Minibinder variants against an Aphanomyces acylphosphatase-like domain-containing protein

Target sequence: MASDAMEVVVLRLDHLKDRPSYVSTLRTWIQETKLNGRLVSRSNLHLVVVEGASEAIDKLLNKFETEPIDTNARNERCVDRFYDVVGRETREVAKLKPGFTDMQLLNDAMMESLIVKEWGMPKDWLESARATERTKRFAAWKEQAKLARKQNRRRTAQERDETKQKNQSAKRQKVDKADNSEAET

Starting binder: MKREVIPANHEKSLSEIPSVNQKEFKRKAEKAFKEADKIAKKWELKELGQYLEVDGKLFQAHYKR

Co-folded model of the target and the binder:
């Protein structure tokens, strides 16, 4: 009964700096977990649609969290920290053809035809993914980096002010000491 | 080199292929394979697919270099 039910998950990838390497790794992961999947791309929107057993999907998501698949700005293999889980739900009947294929779409309307009409996923998932230029995880990371830089500027300014006050206090002590030595003459 | 066109949805049978306009199906399939080949060469991919629509039905075209 549980083995007859399956899930579908849609992931949004952010940037595919090294697409052949990313796709090769993703294909391997999908084969190892015995899932079916498609990477469907249109312009800057990259969606990974995966269908299969709930436990297999959990294993795949764990690989996304723990194993290298992406390439960073320094051209190093890394964990993809910017992918989003757009949606995940159960279904009774498989919609994806077996295996994994990297797919390029000819137009924007075809994405909706495939994701919503053919594969039966909620339109809200597609609308959510289309609402932004980048992934939600990338946007969150960018905001945290921005706040960290602002806090560092404030901290550096405070440290500079404290050093200036310390130097002024030391200068005053030297003047007081010199006054005492004049009394000895 | 391998080229294959099948329905996009697992629930649909190969009988959908003869059910659509064959002149349009062949034209769109060839266009899909040409575009897939161009993109696969640009990105150095060994395989790539594209979707095509004929008479309101969606098909997937698999291309392997």
């Amino acid at each position: 009964m549980a083995s007859d039910a399956m899930e579908v998950v849609v992931l949004r990838l952010d940037h595919l700096k090294d697409r052949p390497s990313y796709v090769s790794t993703l294909r391997t992961w999908i084969q190892e977990t015995k899932l079916n999947g498609r990477l469907v791309s249109r312009s800057n929107l990259h969606l990974v649609v995966v269908e299969g057993a709930s436990e297999a999907i959990d294993k795949l998501l764990n690989k996304f969290e723990t194993e290298p698949i992406d390439t960073n700005a320094r051209n190093e293999r890394c964990v993809d920290r910017f992918y989003d889980v757009v949606g995940r739900e159960t279904r009774e009947v498989a919609k994806l053809k077996p295996g994994f294929t990297d797919m390029q779409l000819l137009n924007d309307a075809m994405m909706e035809s495939l994701i919503v009409k053919e594969w039966g996923m909620p339109k809200d998932w597609l609308e959510s993914a289309r609402a932004t230029e980048r992934t939600k995880r990338f946007a969150a990371w960018k905001e945290q980096a921005k706040l960290a830089r602002k806090q560092n500027r404030r901290r550096t300014a405070q440290e500079r002010d404290e050093t200036k006050q310390k130097n002024q206090s030391a200068k005053r002590q030297k003047v007081d000491k010199a006054d005492n030595s004049e009394a000895e003459t | 080199m391998k080229r294959e066109v099948i329905p996009a949805n697992h629930e649909k049978s190969l009988s959908e292929i003869p059910s659509v306009n064959q002149k349009e199906f062949k034209r769109k399939a060839e266009k899909a394979f040409k575009e897939a080949d161009k993109i696969a060469k640009k990105w150095e991919l060994k395989e790539l697919g594209q979707y095509l629509e004929v008479d309101g039905k969606l098909f997937q075209a698999h291309y392997k270099r």

Every structure and outcome here is a computed prediction, not a laboratory measurement.

1. When W43Q is introduced into the starting binder, predicted binding declines sharply. The binder's Trp43, in helix 2, rests against the target's Arg19, whereas the Gln43 variant cannot be placed reliably. Losing the broad ring may be the cause. The starting binder remains the parent sequence.

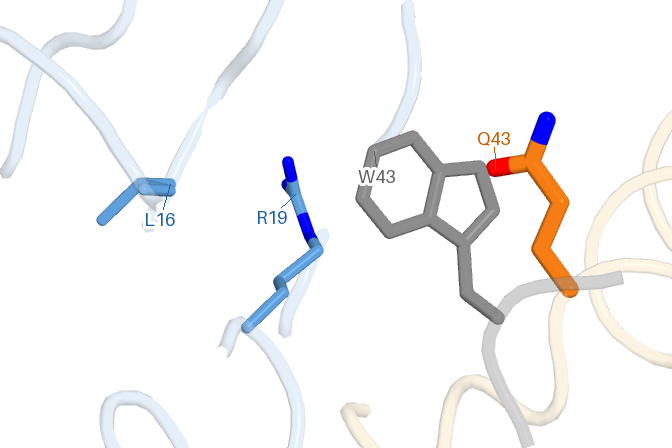
W43Q laid onto the parent's pose, with the old side chain gray, the new one orange, and target Leu16 and Arg19 blue. These views use one predicted model apiece and draw its polar contacts as dashes; the text follows the consensus of the predictions, so the two can differ.

2. For W43Q+L45Y+E47Y, the computed verdict is strongly detrimental. Besides Trp43, the swaps replace Leu45, which lies against target Arg19 and Pro20, and Glu47, which forms a salt bridge with target Arg27. No dependable complex emerges. Since W43Q is already costly alone, this round says little about either tyrosine.

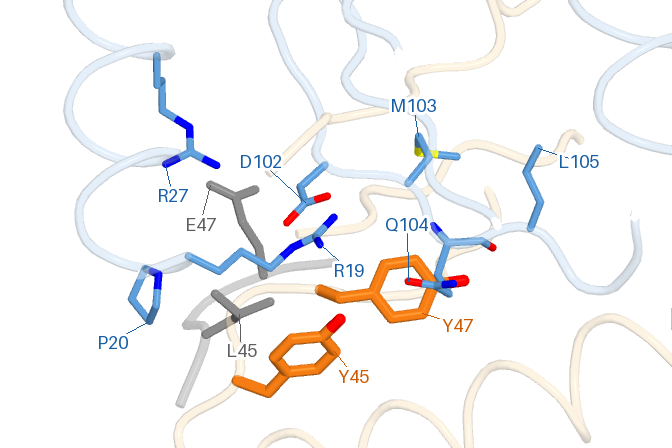
L45Y+E47Y laid onto the parent's pose, near target Arg19, Pro20 and Arg27.

3. After E44H+L48E+Q50I, the binder shows a large loss in predicted affinity. Its Glu44 only grazes target Pro20, but in strand 2, Leu48 covers target Asp102 and Gln104, and Gln50 meets target Gln104 and Leu106. The variant's placement is uncertain. A glutamate beside target Asp102 could be repelled, though that swap is not tested alone.

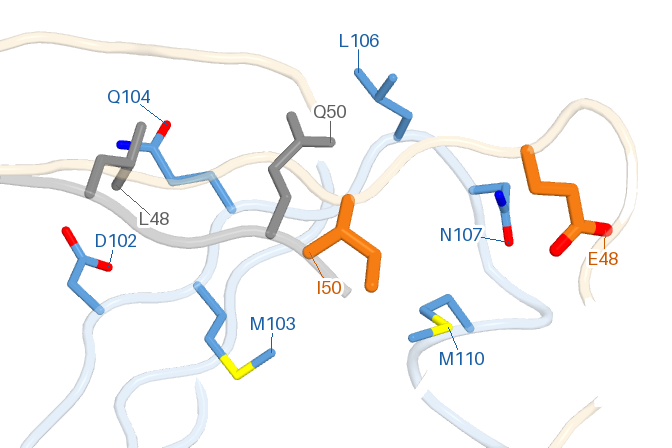
L48E+Q50I beside target Asp102, Met103, Gln104 and Leu106.

4. The computed binding call for Q60Y is a loss. The binder's Gln60, in strand 3, lightly brushes target Arg38, Lys97 and Met103, and with tyrosine there is no convincing bound arrangement. A bulky ring may fit poorly among these long, mostly basic side chains.

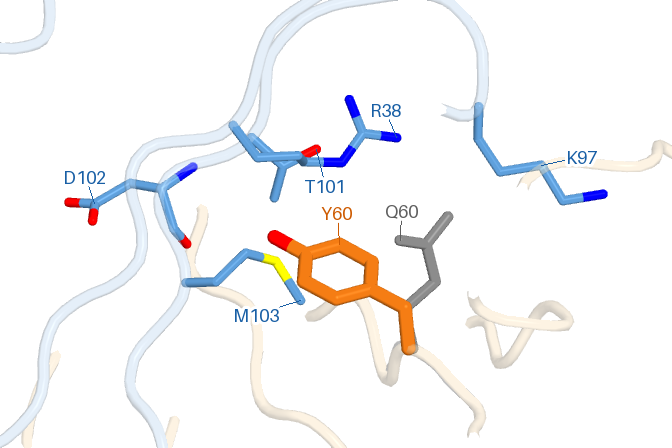
Q60Y overlaid on the parent's pose, with target Arg38, Lys97 and Met103.

5. With E11I, the binder is expected to bind much less avidly. Its loop residue Glu11 leans on target Val93 and pairs with the charge of target Lys95. Isoleucine cannot form that salt bridge, but without a trustworthy model of the variant, the cause of so large a drop stays open.

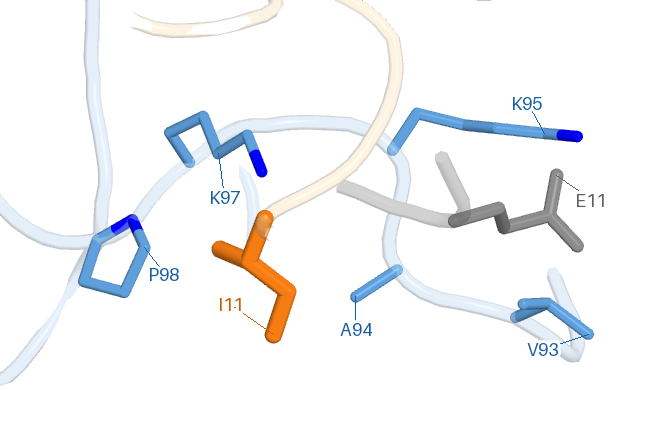
E11I overlaid on the parent's pose, beside target Val93, Ala94 and Lys95.

6. The swap is H10A, and the predicted verdict is stabilizing for binding. The binder's His10 lies along the target loop from Ala94 to Pro98, with a backbone hydrogen bond to Lys95. Ala10 keeps that bond and the contacts with target Lys95 and Leu96, while binder His62 gains contact with target Met103. The backbone pairing seems to matter more than the ring, whose removal may let the binder settle better. This variant becomes the parent sequence.

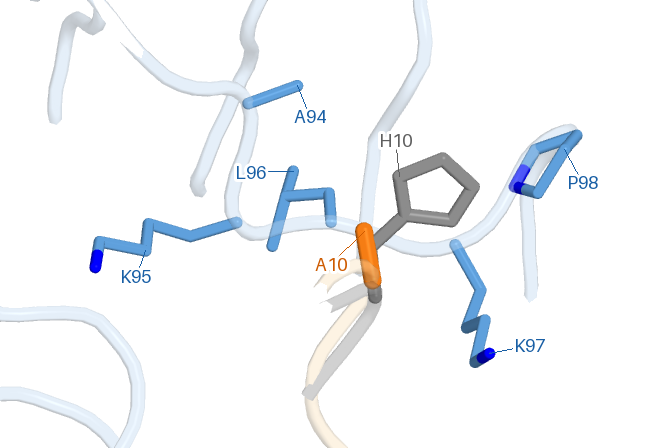
H10A against target residues Ala94 through Pro98.

7. When W43Q is introduced into this parent sequence, modelled binding declines steeply. Here the binder's Trp43 only skims target Pro20, yet the variant again has no reliable placement. So faint a contact does not explain the loss, and it casts doubt on direct packing as the reason in round 1.

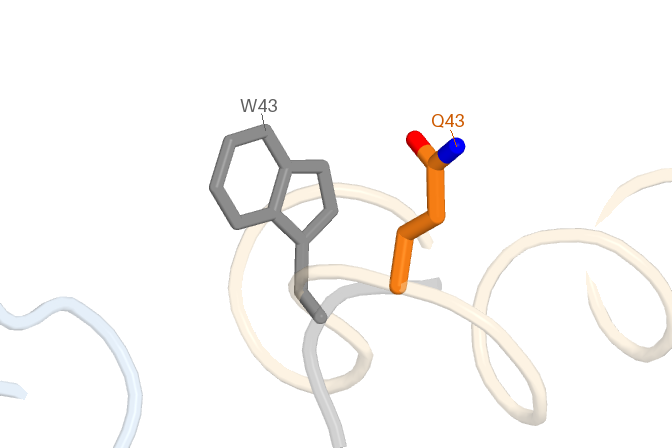
W43Q on the parent's pose, with no target residue near enough to draw.

8. For A10K+E11Y+Q50K, the predicted verdict is severely detrimental. The swaps remove the salt bridge from binder Glu11 to target Lys95, put a lysine next to that same positive residue, and replace the glutamine beside target Gln104 and Leu106. Charge repulsion is plausible, but the new contacts are unresolved and no single swap can be blamed.

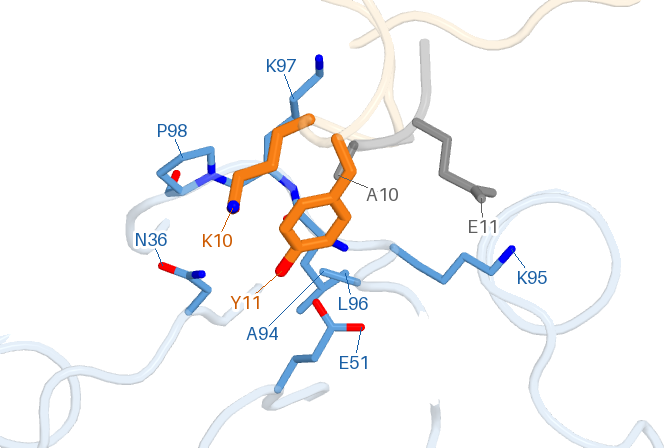
A10K+E11Y superimposed on the parent's pose, near target Lys95, Leu96 and Lys97.

9. After G49T+Q50G+Q60E, computed affinity falls far below that of the parent sequence. The binder's Gly49 makes backbone hydrogen bonds with target Asp102 and Gln104, pairing strand with strand. Threonine could crowd that junction, and glycine at binder position 50 could loosen the strand. No credible complex is obtained, and the effect of glutamate near target Arg38 cannot be separated out.

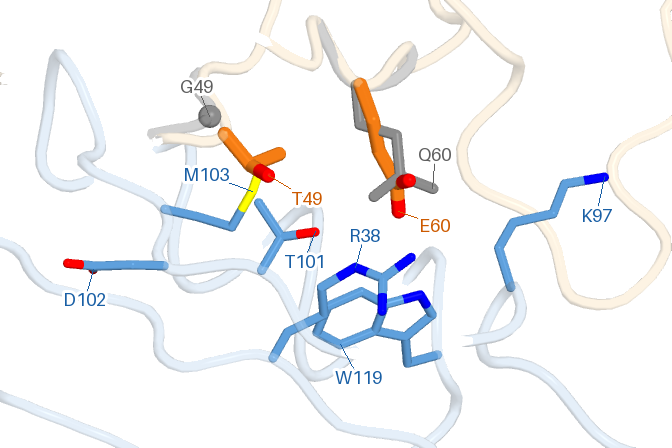
G49T+Q60E superimposed on the parent's pose, with target Arg38, Asp102 and Met103.

10. The predicted binding call for N9G+Y51F+Q60K is a heavy loss. The binder's Asn9 hydrogen-bonds to the backbone of target Glu118, and its Tyr51 sits on a hydrophobic patch of target Met103, Leu105, Met110, Leu114 and Trp119. The swaps remove an amide and a hydroxyl and bring positive charge toward target Arg38. Any of these could contribute, and the bound geometry is unclear.

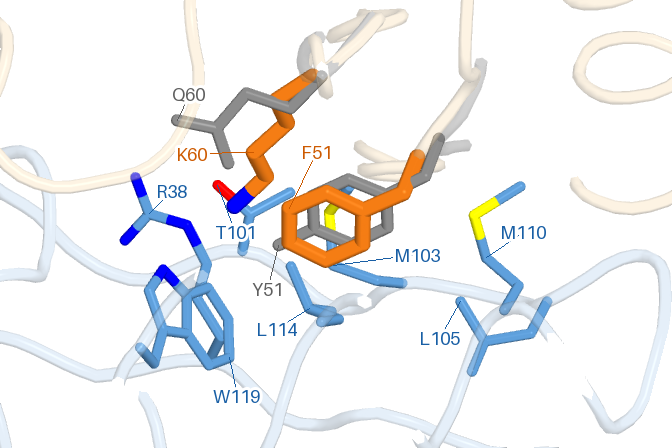
Y51F+Q60K laid onto the parent's pose, among target Arg38, Met103, Leu105 and Trp119.

11. With W43Q+Q60E+H62T, the binder is predicted to bind much more avidly. Its Gln43 now hydrogen-bonds to target Gln104. Glu60 turns glancing contacts into a salt bridge with target Arg38 and packing against target Met103. Thr62 hardly reaches target Thr101, where histidine met both Thr101 and Met103. The new charge pair is an appealing explanation, but no swap is isolated. Context evidently matters, since W43Q loses alone and Q60E loses in other company. All three swaps enter the parent sequence.

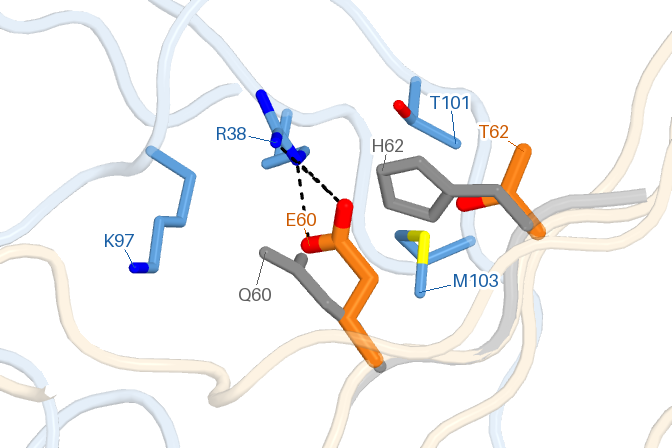
Q60E+H62T with target Arg38, Lys97, Thr101 and Met103.

12. For E11T, the computed verdict is inconsequential. The binder's Thr11 gives up the salt bridge to target Lys95 and only brushes target Val93 and Ala94. Binder Asn9 picks up contact with that lysine, perhaps compensating. The bridge thus appears dispensable in this background. The parent sequence keeps Glu11.

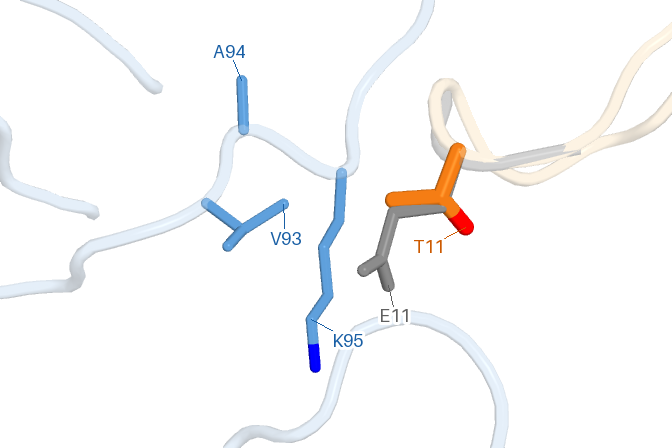
E11T beside target Val93, Ala94 and Lys95.

13. After L45Y, the binder shows a loss in predicted affinity. Its Tyr45 keeps the leucine's contacts with target Arg19 and Pro20 and adds hydrogen bonds to target Arg19 and Asp102. However, binder Gln43 and Gln50 both lose their hydrogen bonds to target Gln104. The larger loop residue may shift the binder, gaining locally at the expense of more useful bonds.

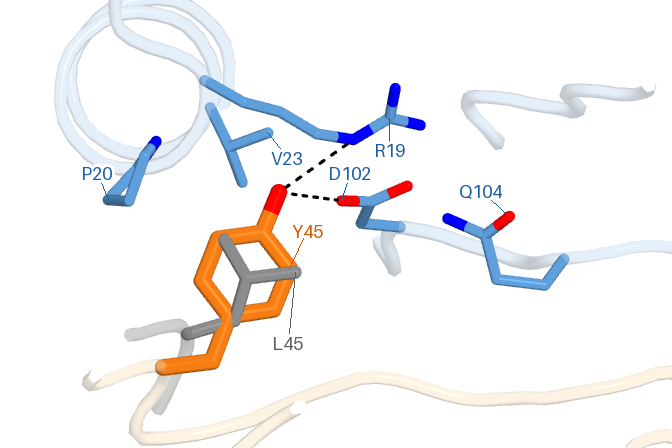
L45Y with target Arg19, Pro20, Asp102 and Gln104.

14. The modelled binding call for E11H+I39V+L45V is a large loss. In the binder, His11 retains target Val93 but loses the salt bridge, Val45 retains target Pro20 but loses Arg19, and Val39 in helix 2 meets target Gln104 more fully than isoleucine did. Because round 12 tolerates losing the bridge, the shorter side chain at 45 is a reasonable but unproven suspect.

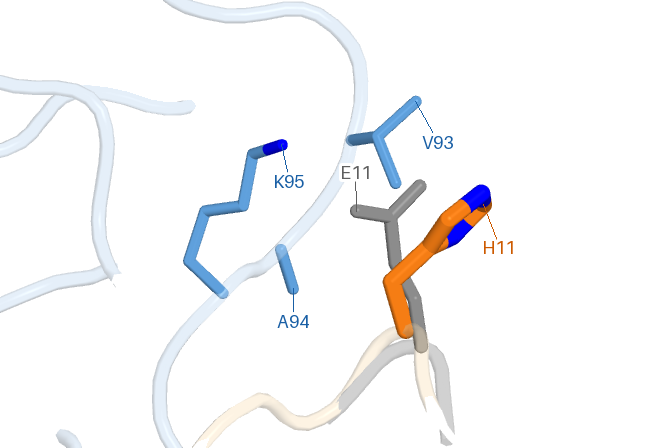
E11H next to target Val93, Ala94 and Lys95.

15. With Y51V, the binder is expected to bind more avidly. Its Val51 keeps target Leu105 and Met110 but gives up the tyrosine's contacts with target Met103, Leu114 and Trp119, while binder Leu48 gains contact with Met103. Valine is hydrophobic and favors strands, so it may seat strand 2 better despite covering less surface. The swap joins the parent sequence.

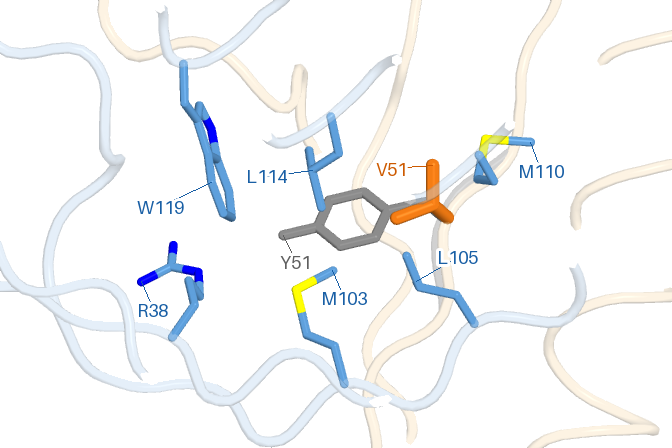
Y51V among target Met103, Leu105, Met110, Leu114 and Trp119.

16. The swaps are L45R+E47L+E60K, and the predicted verdict is strongly destabilizing for binding. They remove the salt bridges from binder Glu47 to target Arg27 and from binder Glu60 to target Arg38, and put positive charges near target Arg19 and Arg38. The variant cannot be positioned with confidence. Charge mismatch is a likely reason, though each swap's share is unknown. The parent sequence stands.

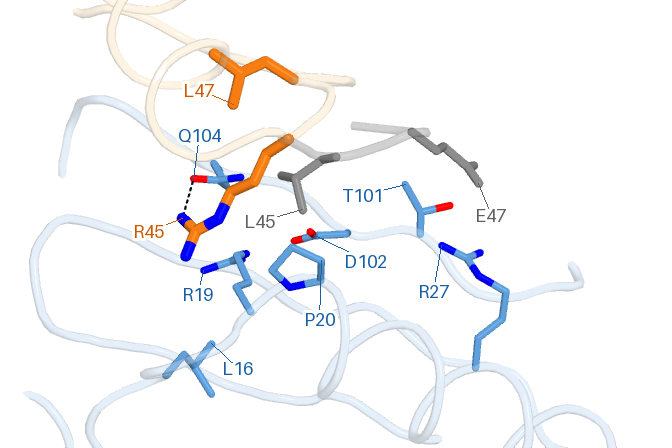
L45R+E47L near target Arg19, Pro20 and Arg27.

The best design carries H10A+W43Q+Y51V+Q60E+H62T. Its interface is confidently modelled, and its predicted binding ranks far above that of the starting binder.

Final binder: MKREVIPANAEKSLSEIPSVNQKEFKRKAEKAFKEADKIAKKQELKELGQVLEVDGKLFEATYKR

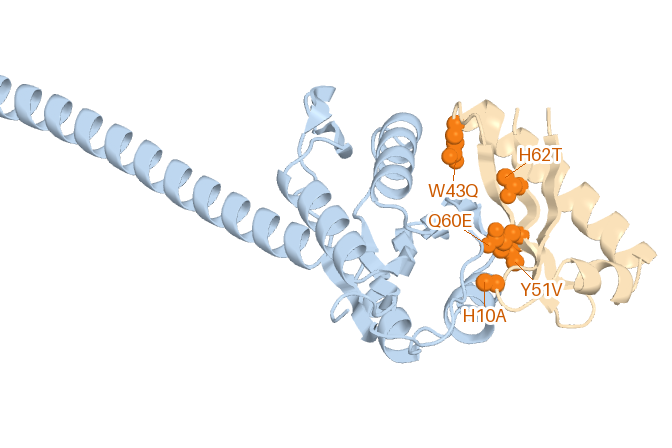
The whole final complex, with the target pale blue, the binder pale orange, and side chains that differ from the start as orange spheres.

The predictions favor a binder that pairs backbones with this target in two places: Gly49 with target Asp102 and Gln104, and a small residue, Ala10, with target Lys95. They favor acidic side chains facing the target's basic ones, with Glu47 at Arg27 and Glu60 at Arg38. Binder Glu11 likewise meets target Lys95, although threonine serves about as well.

The preferred hydrophobic residues are moderate in size: Leu45 on target Arg19 and Pro20, Leu48 along target Asp102 to Gln104, and Val51 on target Leu105 and Met110. Binder Leu58, never varied, covers the target helix around Leu114. Amides supply hydrogen bonds, from Asn9 to target Glu118 and from Gln43 and Gln50 to target Gln104, but Gln43 is favored only alongside Glu60 and Thr62.

The predictions argue against tyrosine at binder positions 45, 51 and 60, and against isoleucine at 11. Less certainly, because the evidence comes from combined swaps, they disfavor altering binder positions 48 to 50 or placing positive charge opposite the target's arginines and lysines.